# Shaping a nanobody against a TetR-like domain

The target was a tetracyclin repressor-like C-terminal domain-containing protein from Bosea vaviloviae, though the sequence may be just one domain of it. The site combined a helical face with neighbouring loops.

Target sequence: MGITRSSFYNAFESREAMFMEALERYLERSPDRALAVVPPEGSVCALITATFKTVCQSLARDVDAKGCLAVNSVGALCNVDAELGPKVAAHMVERLGRIETLLGVAVARGELPHDTDIAATALTLKTFLVGLNVMAKVAPDRAALWSAAGAMLASFGILRESVTREA

Starting nanobody: QVQLQESGGGLVQPGGSLRLSCAASGRTDGISSASWFRQAPGKEREFVAVAILSIGRTFYADSVQGRFTVSRDDAKNTVYLQMNSLKPEDTAVYYCAITRRLGPLDSETYWGQGTQVTVSS

Structure prediction before any mutation:
């Protein structure tokens, strides 16, 4: 028994729309959502530091190692699912652009050198966020993930110690 | 030390266009960025766009990408925000902000008084 052309399109469009809505709702509550906001004043580097700390704290509390829907979706769908893969990839690229914006503002505010390679640094931060999510699934000491993130942020001059002192 | 004068706001129908201007006077040496923020009633001030002068790049909030364009006239010390395809959600007071680099690790941000943009049918 075959599916009609109309029935196929309706089921397919509904599945795609439902998945993308679920992903969007997940991202609205994600620990890294603060990276979508350019603060009007204050330290962008402090915002980035706090965000990585929050991500690591969230990963340390994930006792079932469920991981990140967005990161897991990249591995499962990109270059595999012809309909959803490109849409998931587009979301990841869009979120990289948000990090580039934040770094540009940090440079303008004098927090980072004027010759900072914004594109390479943003990609490094994004790659590290993905890596944190993956390593949290297999690393026996997820609490140590913050030590790694802090070292990386420090090497780029992004780490702000006032944020790291929070109890 | 830096005075900012915004202009160009007003009432426009959905789909229309407006061009905001932000003229800087006073201590204009060392300007490192020019930004636009907006604040709708009952909401926090939110980022719209920034021009980073040291690297010659502009960045936009997701909600305005492809519709808004920042440009500059260095001779007049003026930055512009061209707003096309306006939506009711764009209704807000728009603020210009200029950041001056005061030293290697120090800066100061100056704000304009704001200009009202209202998009309604």
């Amino acid at each position: 028994m075959g599916i009609t052309r109309s029935s196929f399109y309706n089921a397919f469009e509904s599945r795609e729309a439902m998945f993308m809505e679920a992903l969007e709702r997940y991202l609205e509550r994600s620990p890294d959502r603060a990276l979508a906001v350019v603060p009007p004043e204050g330290s962008v580097c402090a915002l980035i530091t706090a965000t990585f700390k929050t991500v690591c704290q969230s990963l340390a509390r994930d006792v079932d190692a469920k991981g990140c829907l967005a990161v897991n979706s990249v591995g499962a769908l990109c270059n595999v699912d012809a309909e959803l893969g490109p849409k998931v990839a587009a979301h990841m690229v869009e979120r990289l652009g948000r990090i580039e914006t934040l770094l540009g503002v940090a440079v303008a505010r004098g927090e980072l050198p004027h010759d900072t390679d914004i594109a390479a640094t943003a990609l490094t931060l994004k790659t590290f966020l993905v890596g944190l999510n993956v390593m949290a699934k297999v690393a026996p000491d997820r609490a140590a993930l913050w030590s790694a993130a802090g070292a990386m942020l420090a090497s780029f001059g992004i780490l702000r110690e006032s944020v790291t002192r929070e109890a | 030390q830096v005075q900012l004068q915004e202009s160009g706001g007003g009432l426009v129908q959905p789909g229309g266009s407006l061009r905001l201007s932000c003229a800087a006077s006073g201590r204009t040496d060392g300007i490192s960025s020019a930004s636009w923020f907006r604040q709708a009633p009952g909401k926090e001030r939110e980022f719209v766009a920034v021009a980073i002068l040291s690297i010659g790049r502009t960045f936009y909030a997701d909600s305005v990408q492809g519709r808004f364009t920042v440009s500059r006239d260095d001779a007049k010390n003026t930055v512009y925000l061209q707003m096309n395809s306006l939506k009711p959600e764009d209704t807000a007071v728009y603020y210009c902000a200029i950041t001056r680099r005061l030293g290697p690790l120090d800066s100061e941000t100056y704000w304009g008084q704001g200009t009202q943009v209202t998009v309604s049918s």

Numbering runs sequentially along each chain, not by an antibody scheme. The structures and outcomes are all predictions, with no measured affinity behind them. Each design was compared with its parent, the best design up to that point.

Initially, the binder's framework met the target's V38–E41 loop. Its CDR2 lay across the target's E100–A108 helical stretch, while CDR1 and CDR3 reached the helix end.

## The helix and its exposed backbone

The first design, S33Y with P104Q, ranked far lower than its parent. The binder's S33 had grazed the target's A108, and its P104 the target's G110. No reliable binding pose emerged, but tyrosine may have been too bulky beside the helix.

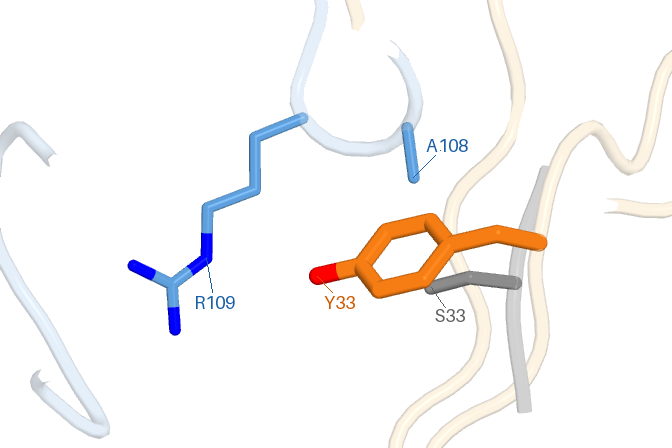
S33Y near the target's A108 and R109, with the old side chain gray, the new one orange and target residues blue. These views use one predicted model apiece and draw its polar contacts as dashes; only those that persist from model to model count as bonds in the text.

R57Y with S107V was predicted to be very harmful, leaving the pose uncertain. The binder's R57 had formed a salt bridge with the target's E100, and its S107 had hydrogen-bonded to the target's R109 backbone. Tyrosine lacks the charge and valine the hydroxyl, so either edit could have mattered.

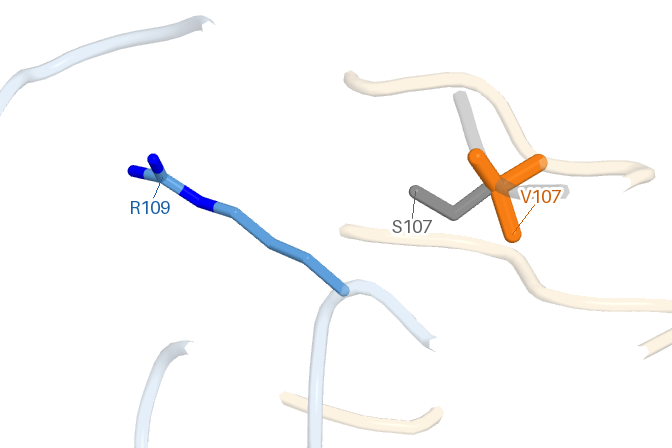
S107V beside the target's R109, overlaid on the parent's pose.

P104Y with D106G was predicted to be harmless, ranking about level with the parent. The CDR3 tyrosine reached the target's P113 and H114 and hydrogen-bonded to its D115, while the glycine made a backbone hydrogen bond with the target's G110. Why these additions brought no gain was unclear, and neither edit was kept.

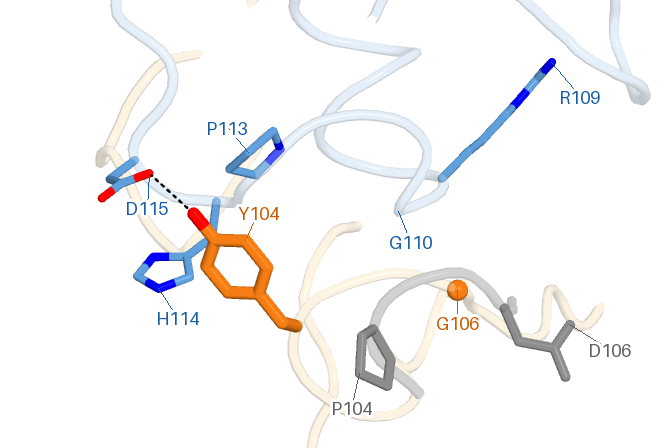
P104Y and D106G with the target's R109, G110, P113, H114 and D115.

I52H with T99A underperformed badly in silico. The binder's I52 had rested against the target's G104 and A108, a small-residue surface that may not suit a polar ring. Alanine also shortened a CDR3 side chain near the target's R109, and no dependable pose was found to separate the effects.

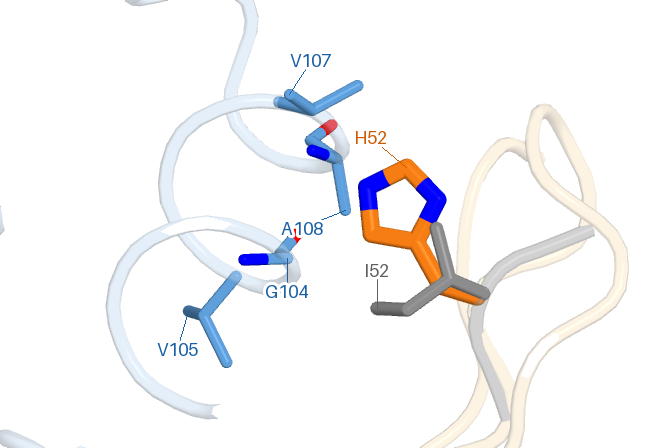
I52H overlaid on the parent's pose, near the target's G104, V105, V107 and A108.

S32V with R101W was predicted to weaken binding sharply, and its placement was unresolved. Valine could not reproduce the serine hydroxyl's hydrogen bonding at the target's A108 backbone. Tryptophan, meanwhile, put a rigid ring where a flexible arginine had brushed the target's V107.

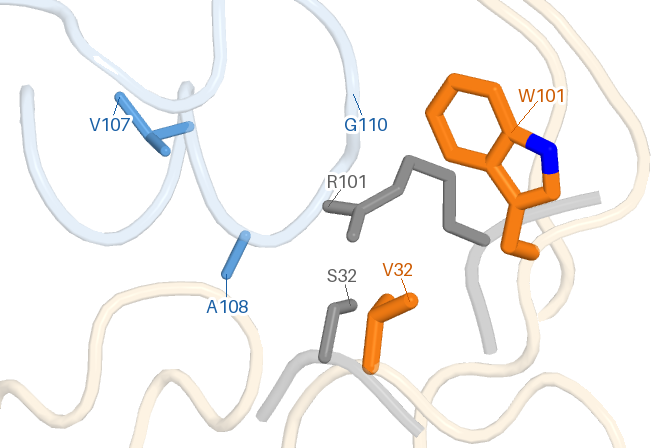
R101W and S32V near the target's V107, A108 and G110.

Pairing I52R with S54V ranked far lower, with no convincing pose. Arginine may have been too long and charged for the nonpolar patch at the target's G104 and A108. Valine removed a hydroxyl near the target's V107 and H114.

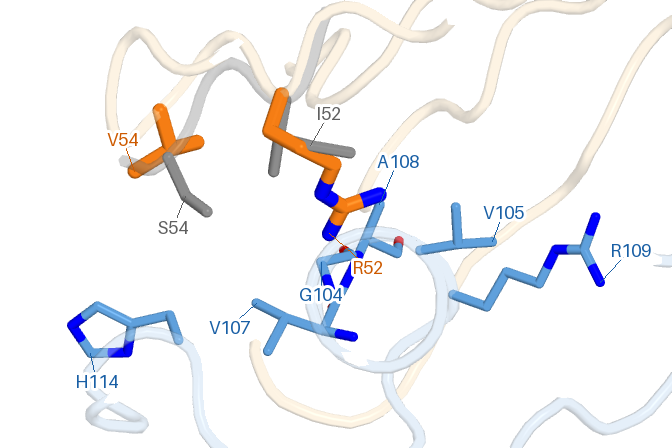
I52R and S54V overlaid on the parent's pose, with the target's G104, V105, V107–R109 and H114.

S32K with R57P was also predicted to be very harmful. The edits replaced the binder's partners for the target's A108 backbone and E100 side chain, and the model could not settle on a pose. Proline may additionally have strained CDR2.

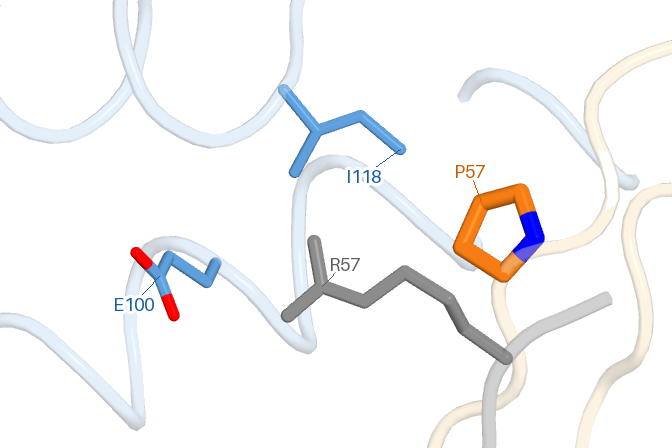
R57P near the target's E100 and I118.

## The H114 loop and the adjoining helix

I55R with L105Q outperformed the parent in silico and replaced it. The binder's I55 had only skimmed the target's H114 and I118. Arginine hydrogen-bonded to the H114 backbone and lay against H114 and the acidic D115, a plausible home for a long, positive side chain. Glutamine remained marginal near the target's G110, though neither edit was tested alone.

Elsewhere, the hydrogen bond to the target's A108 passed from the binder's S32 to S33, and the binder's R57 lost its salt bridge.

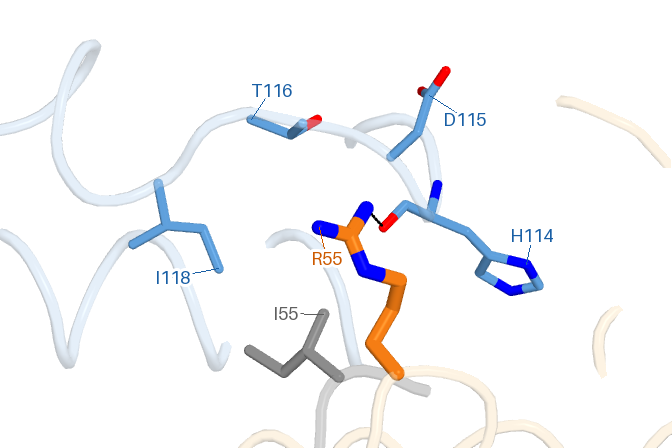
I55R with the target's H114, D115, T116 and I118.

On this new parent, V50W with S107D ranked much lower and gave no trustworthy pose. The binder's V50 had sat just by the target's V105 and A108, perhaps leaving no room for tryptophan. Aspartate replaced a hydroxyl that bonded to the target's R109 backbone, and it cannot normally donate a hydrogen bond.

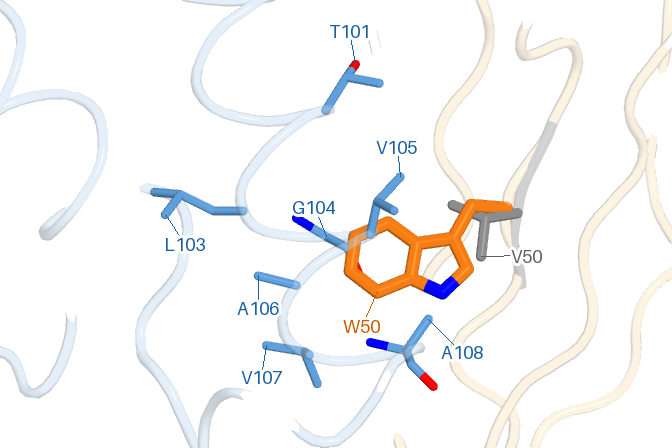
V50W overlaid on the parent's pose, beside the target's T101 and L103–A108.

S32R with S54R left the ranking essentially unchanged and was not kept. The binder's R32 hydrogen-bonded to the target's V107 and L112 backbones, and both arginines touched the target's H114. However, the binder's R101 lost its contacts with the target's V107, G110 and H114, suggesting that one arginine had simply displaced another.

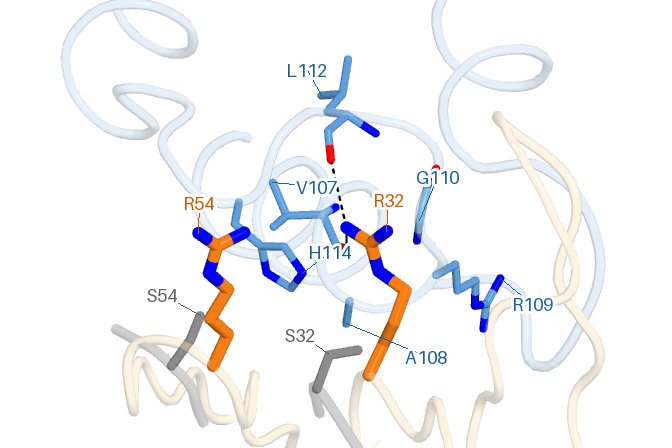
S32R and S54R with the target's V107–G110, L112 and H114.

I52L with T99I was predicted to weaken binding greatly, with no firm pose. The binder's I52 had fitted against the target's G104 and V107, and its T99 against the target's R109. Even leucine's shifted branch, or isoleucine's extra bulk and missing hydroxyl, may have upset a close fit.

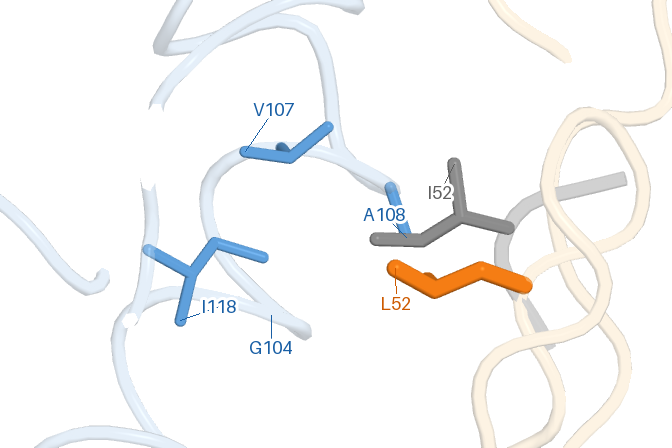
I52L near the target's G104, V107, A108 and I118.

S32Y with R57M was predicted to strengthen binding and became the parent. Where serine had made only slight contact, tyrosine lay against the target's A108 and H114 and hydrogen-bonded to its V107 and G110 backbones. Methionine settled against the target's I118, a nonpolar partner that arginine had merely grazed.

The binder's R101 again lost its contacts, but this time its S54 and R55 gained hydrogen bonds to the target's H114 and T116, respectively. The credit belongs to the pair.

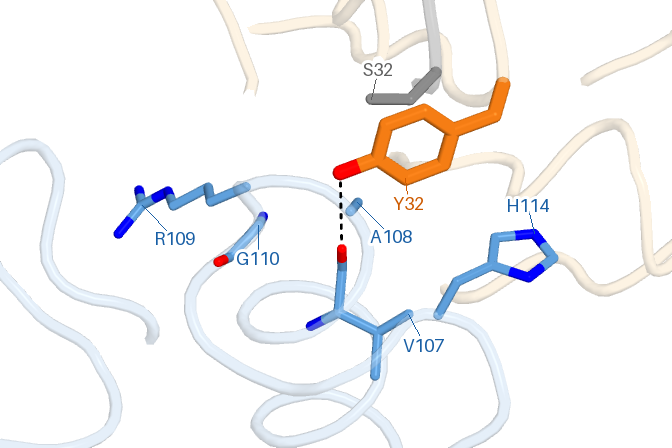
S32Y with the target's V107–G110 and H114.

## Around A108 and R109

S33T with S54T ranked far lower. The binder's serines had hydrogen-bonded to the target's A108 backbone and H114, respectively. Threonine keeps the hydroxyl, so the failure to find a clear pose hinted that its added methyl fitted poorly at one site or both.

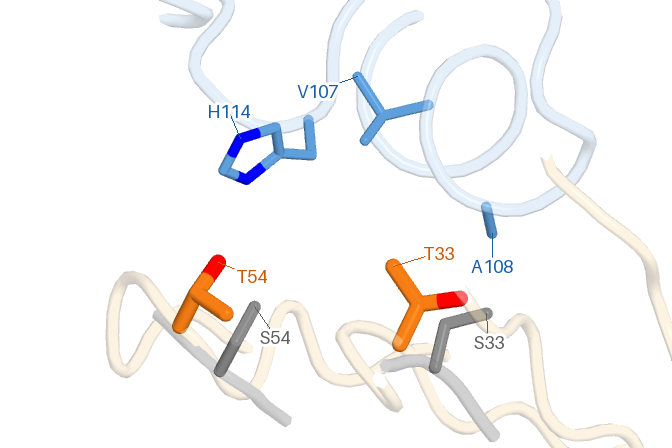
S33T and S54T near the target's V107, A108 and H114.

S33L with R55Y underperformed severely in silico, without a credible pose. Leucine replaced the hydroxyl facing the target's A108 with bulk. Tyrosine removed the arginine that had bonded to the target's H114 and T116 backbones.

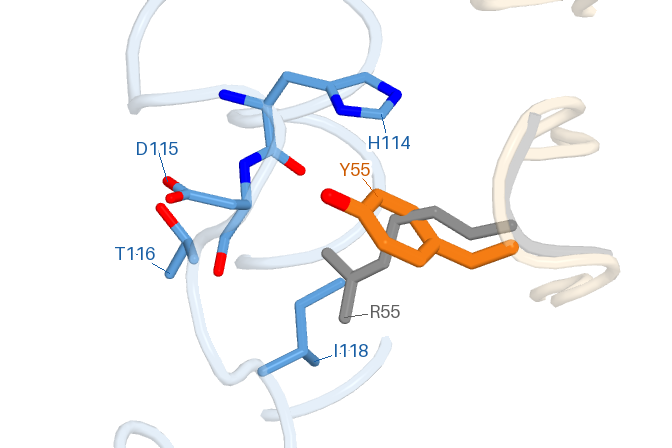
R55Y overlaid on the parent's pose, near the target's H114–T116 and I118.

Y32K with S33Q was predicted to be highly harmful, and docking became uncertain. Lysine gave up the ring lying against the target's A108 and H114. Glutamine was polar like serine, but possibly too long for the space beside the target's A108.

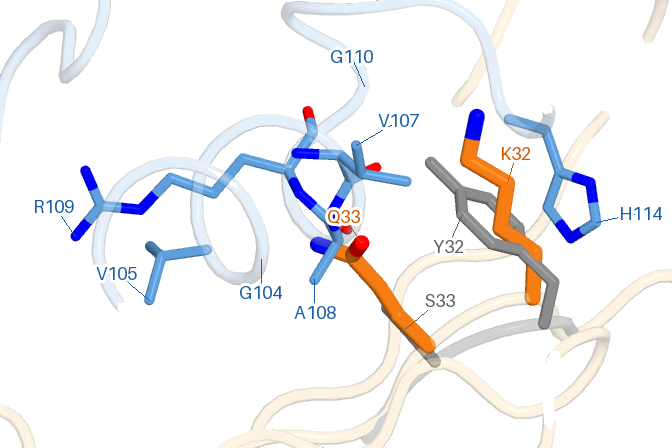
Y32K and S33Q overlaid on the parent's pose, with the target's G104, V105, V107–G110 and H114.

S33L with F59T ranked much lower, again with no reliable placement. The binder's F59 had covered the target's E100, T101, G104 and I118, a span that threonine probably could not fill. Since S33L had already appeared in a poor design, F59T could not be blamed alone.

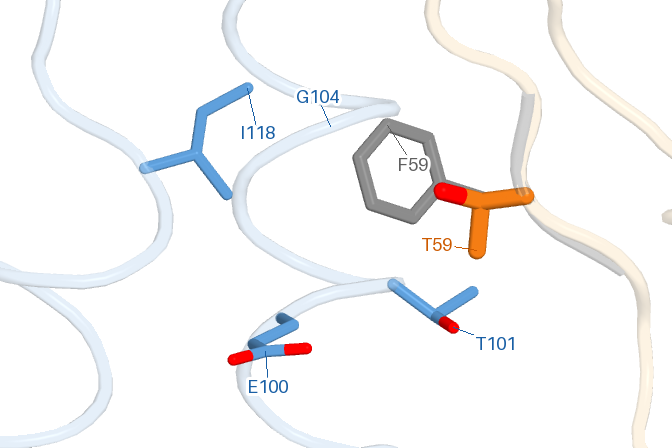
F59T overlaid on the parent's pose, near the target's E100, T101, G104 and I118.

S33G with I52T was predicted to be helpful, and both edits were carried forward. Glycine bonded to the target's A108 backbone through its own backbone, while threonine kept contact with the target's V107 but not its G104. The binder's Y32 lost its hydrogen bond to the target's G110, and its R55 lost its backbone bonds. Smaller residues may nevertheless have seated the helix better, consistent with the poor showing of larger replacements at both positions.

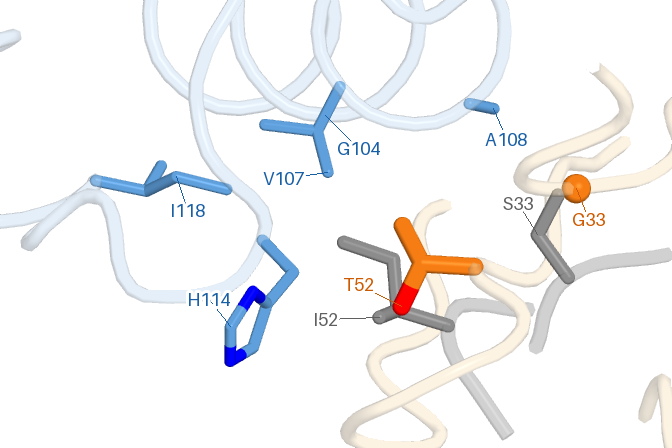
I52T and S33G with the target's G104, V107, A108, H114 and I118.

T99L with Q105Y ranked far lower, leaving the pose unresolved. The binder's Q105 had no steady target contact, whereas its T99 leaned on the target's R109. Alanine, isoleucine and leucine at binder position 99 all accompanied large drops, hinting that threonine's shape or hydroxyl mattered.

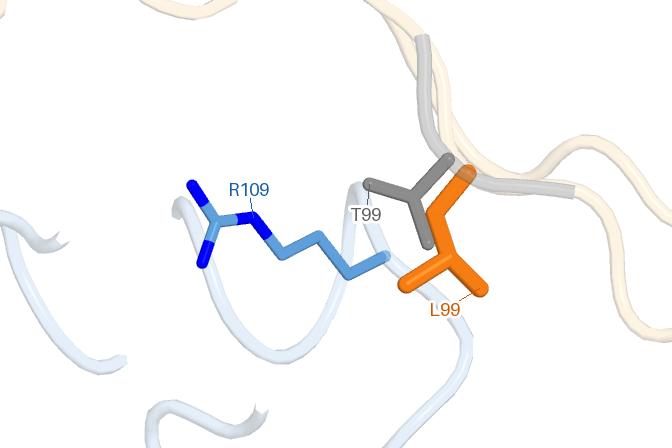
T99L beside the target's R109.

## The whole interface

The best design carried S32Y, S33G, I52T, I55R, R57M and L105Q. It ranked far higher than the starting nanobody, and its predicted interface was confident.

Final sequence: QVQLQESGGGLVQPGGSLRLSCAASGRTDGIYGASWFRQAPGKEREFVAVATLSRGMTFYADSVQGRFTVSRDDAKNTVYLQMNSLKPEDTAVYYCAITRRLGPQDSETYWGQGTQVTVSS

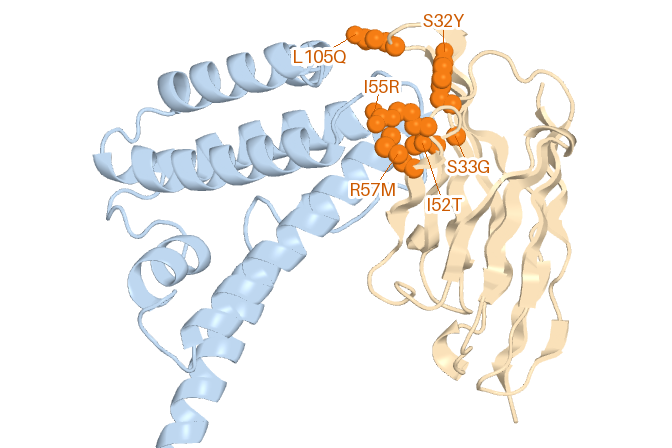
The final complex, with the target pale blue, the binder pale orange and side chains that differ from the start as orange spheres.

Because edits came in pairs, single-position preferences remain inferences. The predictions favored small residues against the helix: binder G33 at the target's A108 backbone and binder T52 at its V107. Around them, they favored an aromatic at binder position 32 over the target's A108 and G110, arginine at 55 beside its H114 and D115, and flexible, nonpolar methionine at 57 against its I118.

The favored design also kept binder F59 and F47 across the helix, T99 at the target's R109, and S54 at its H114. Binder F37 and W111 covered the target's P39–E41 loop, and binder D62 paired with the target's R98.

The predictions argued against extra bulk at binder positions 33, 50 and 52, lysine at 32, and replacing T99 or S107. They favored a close fit to the helix over simply adding hydrogen bonds.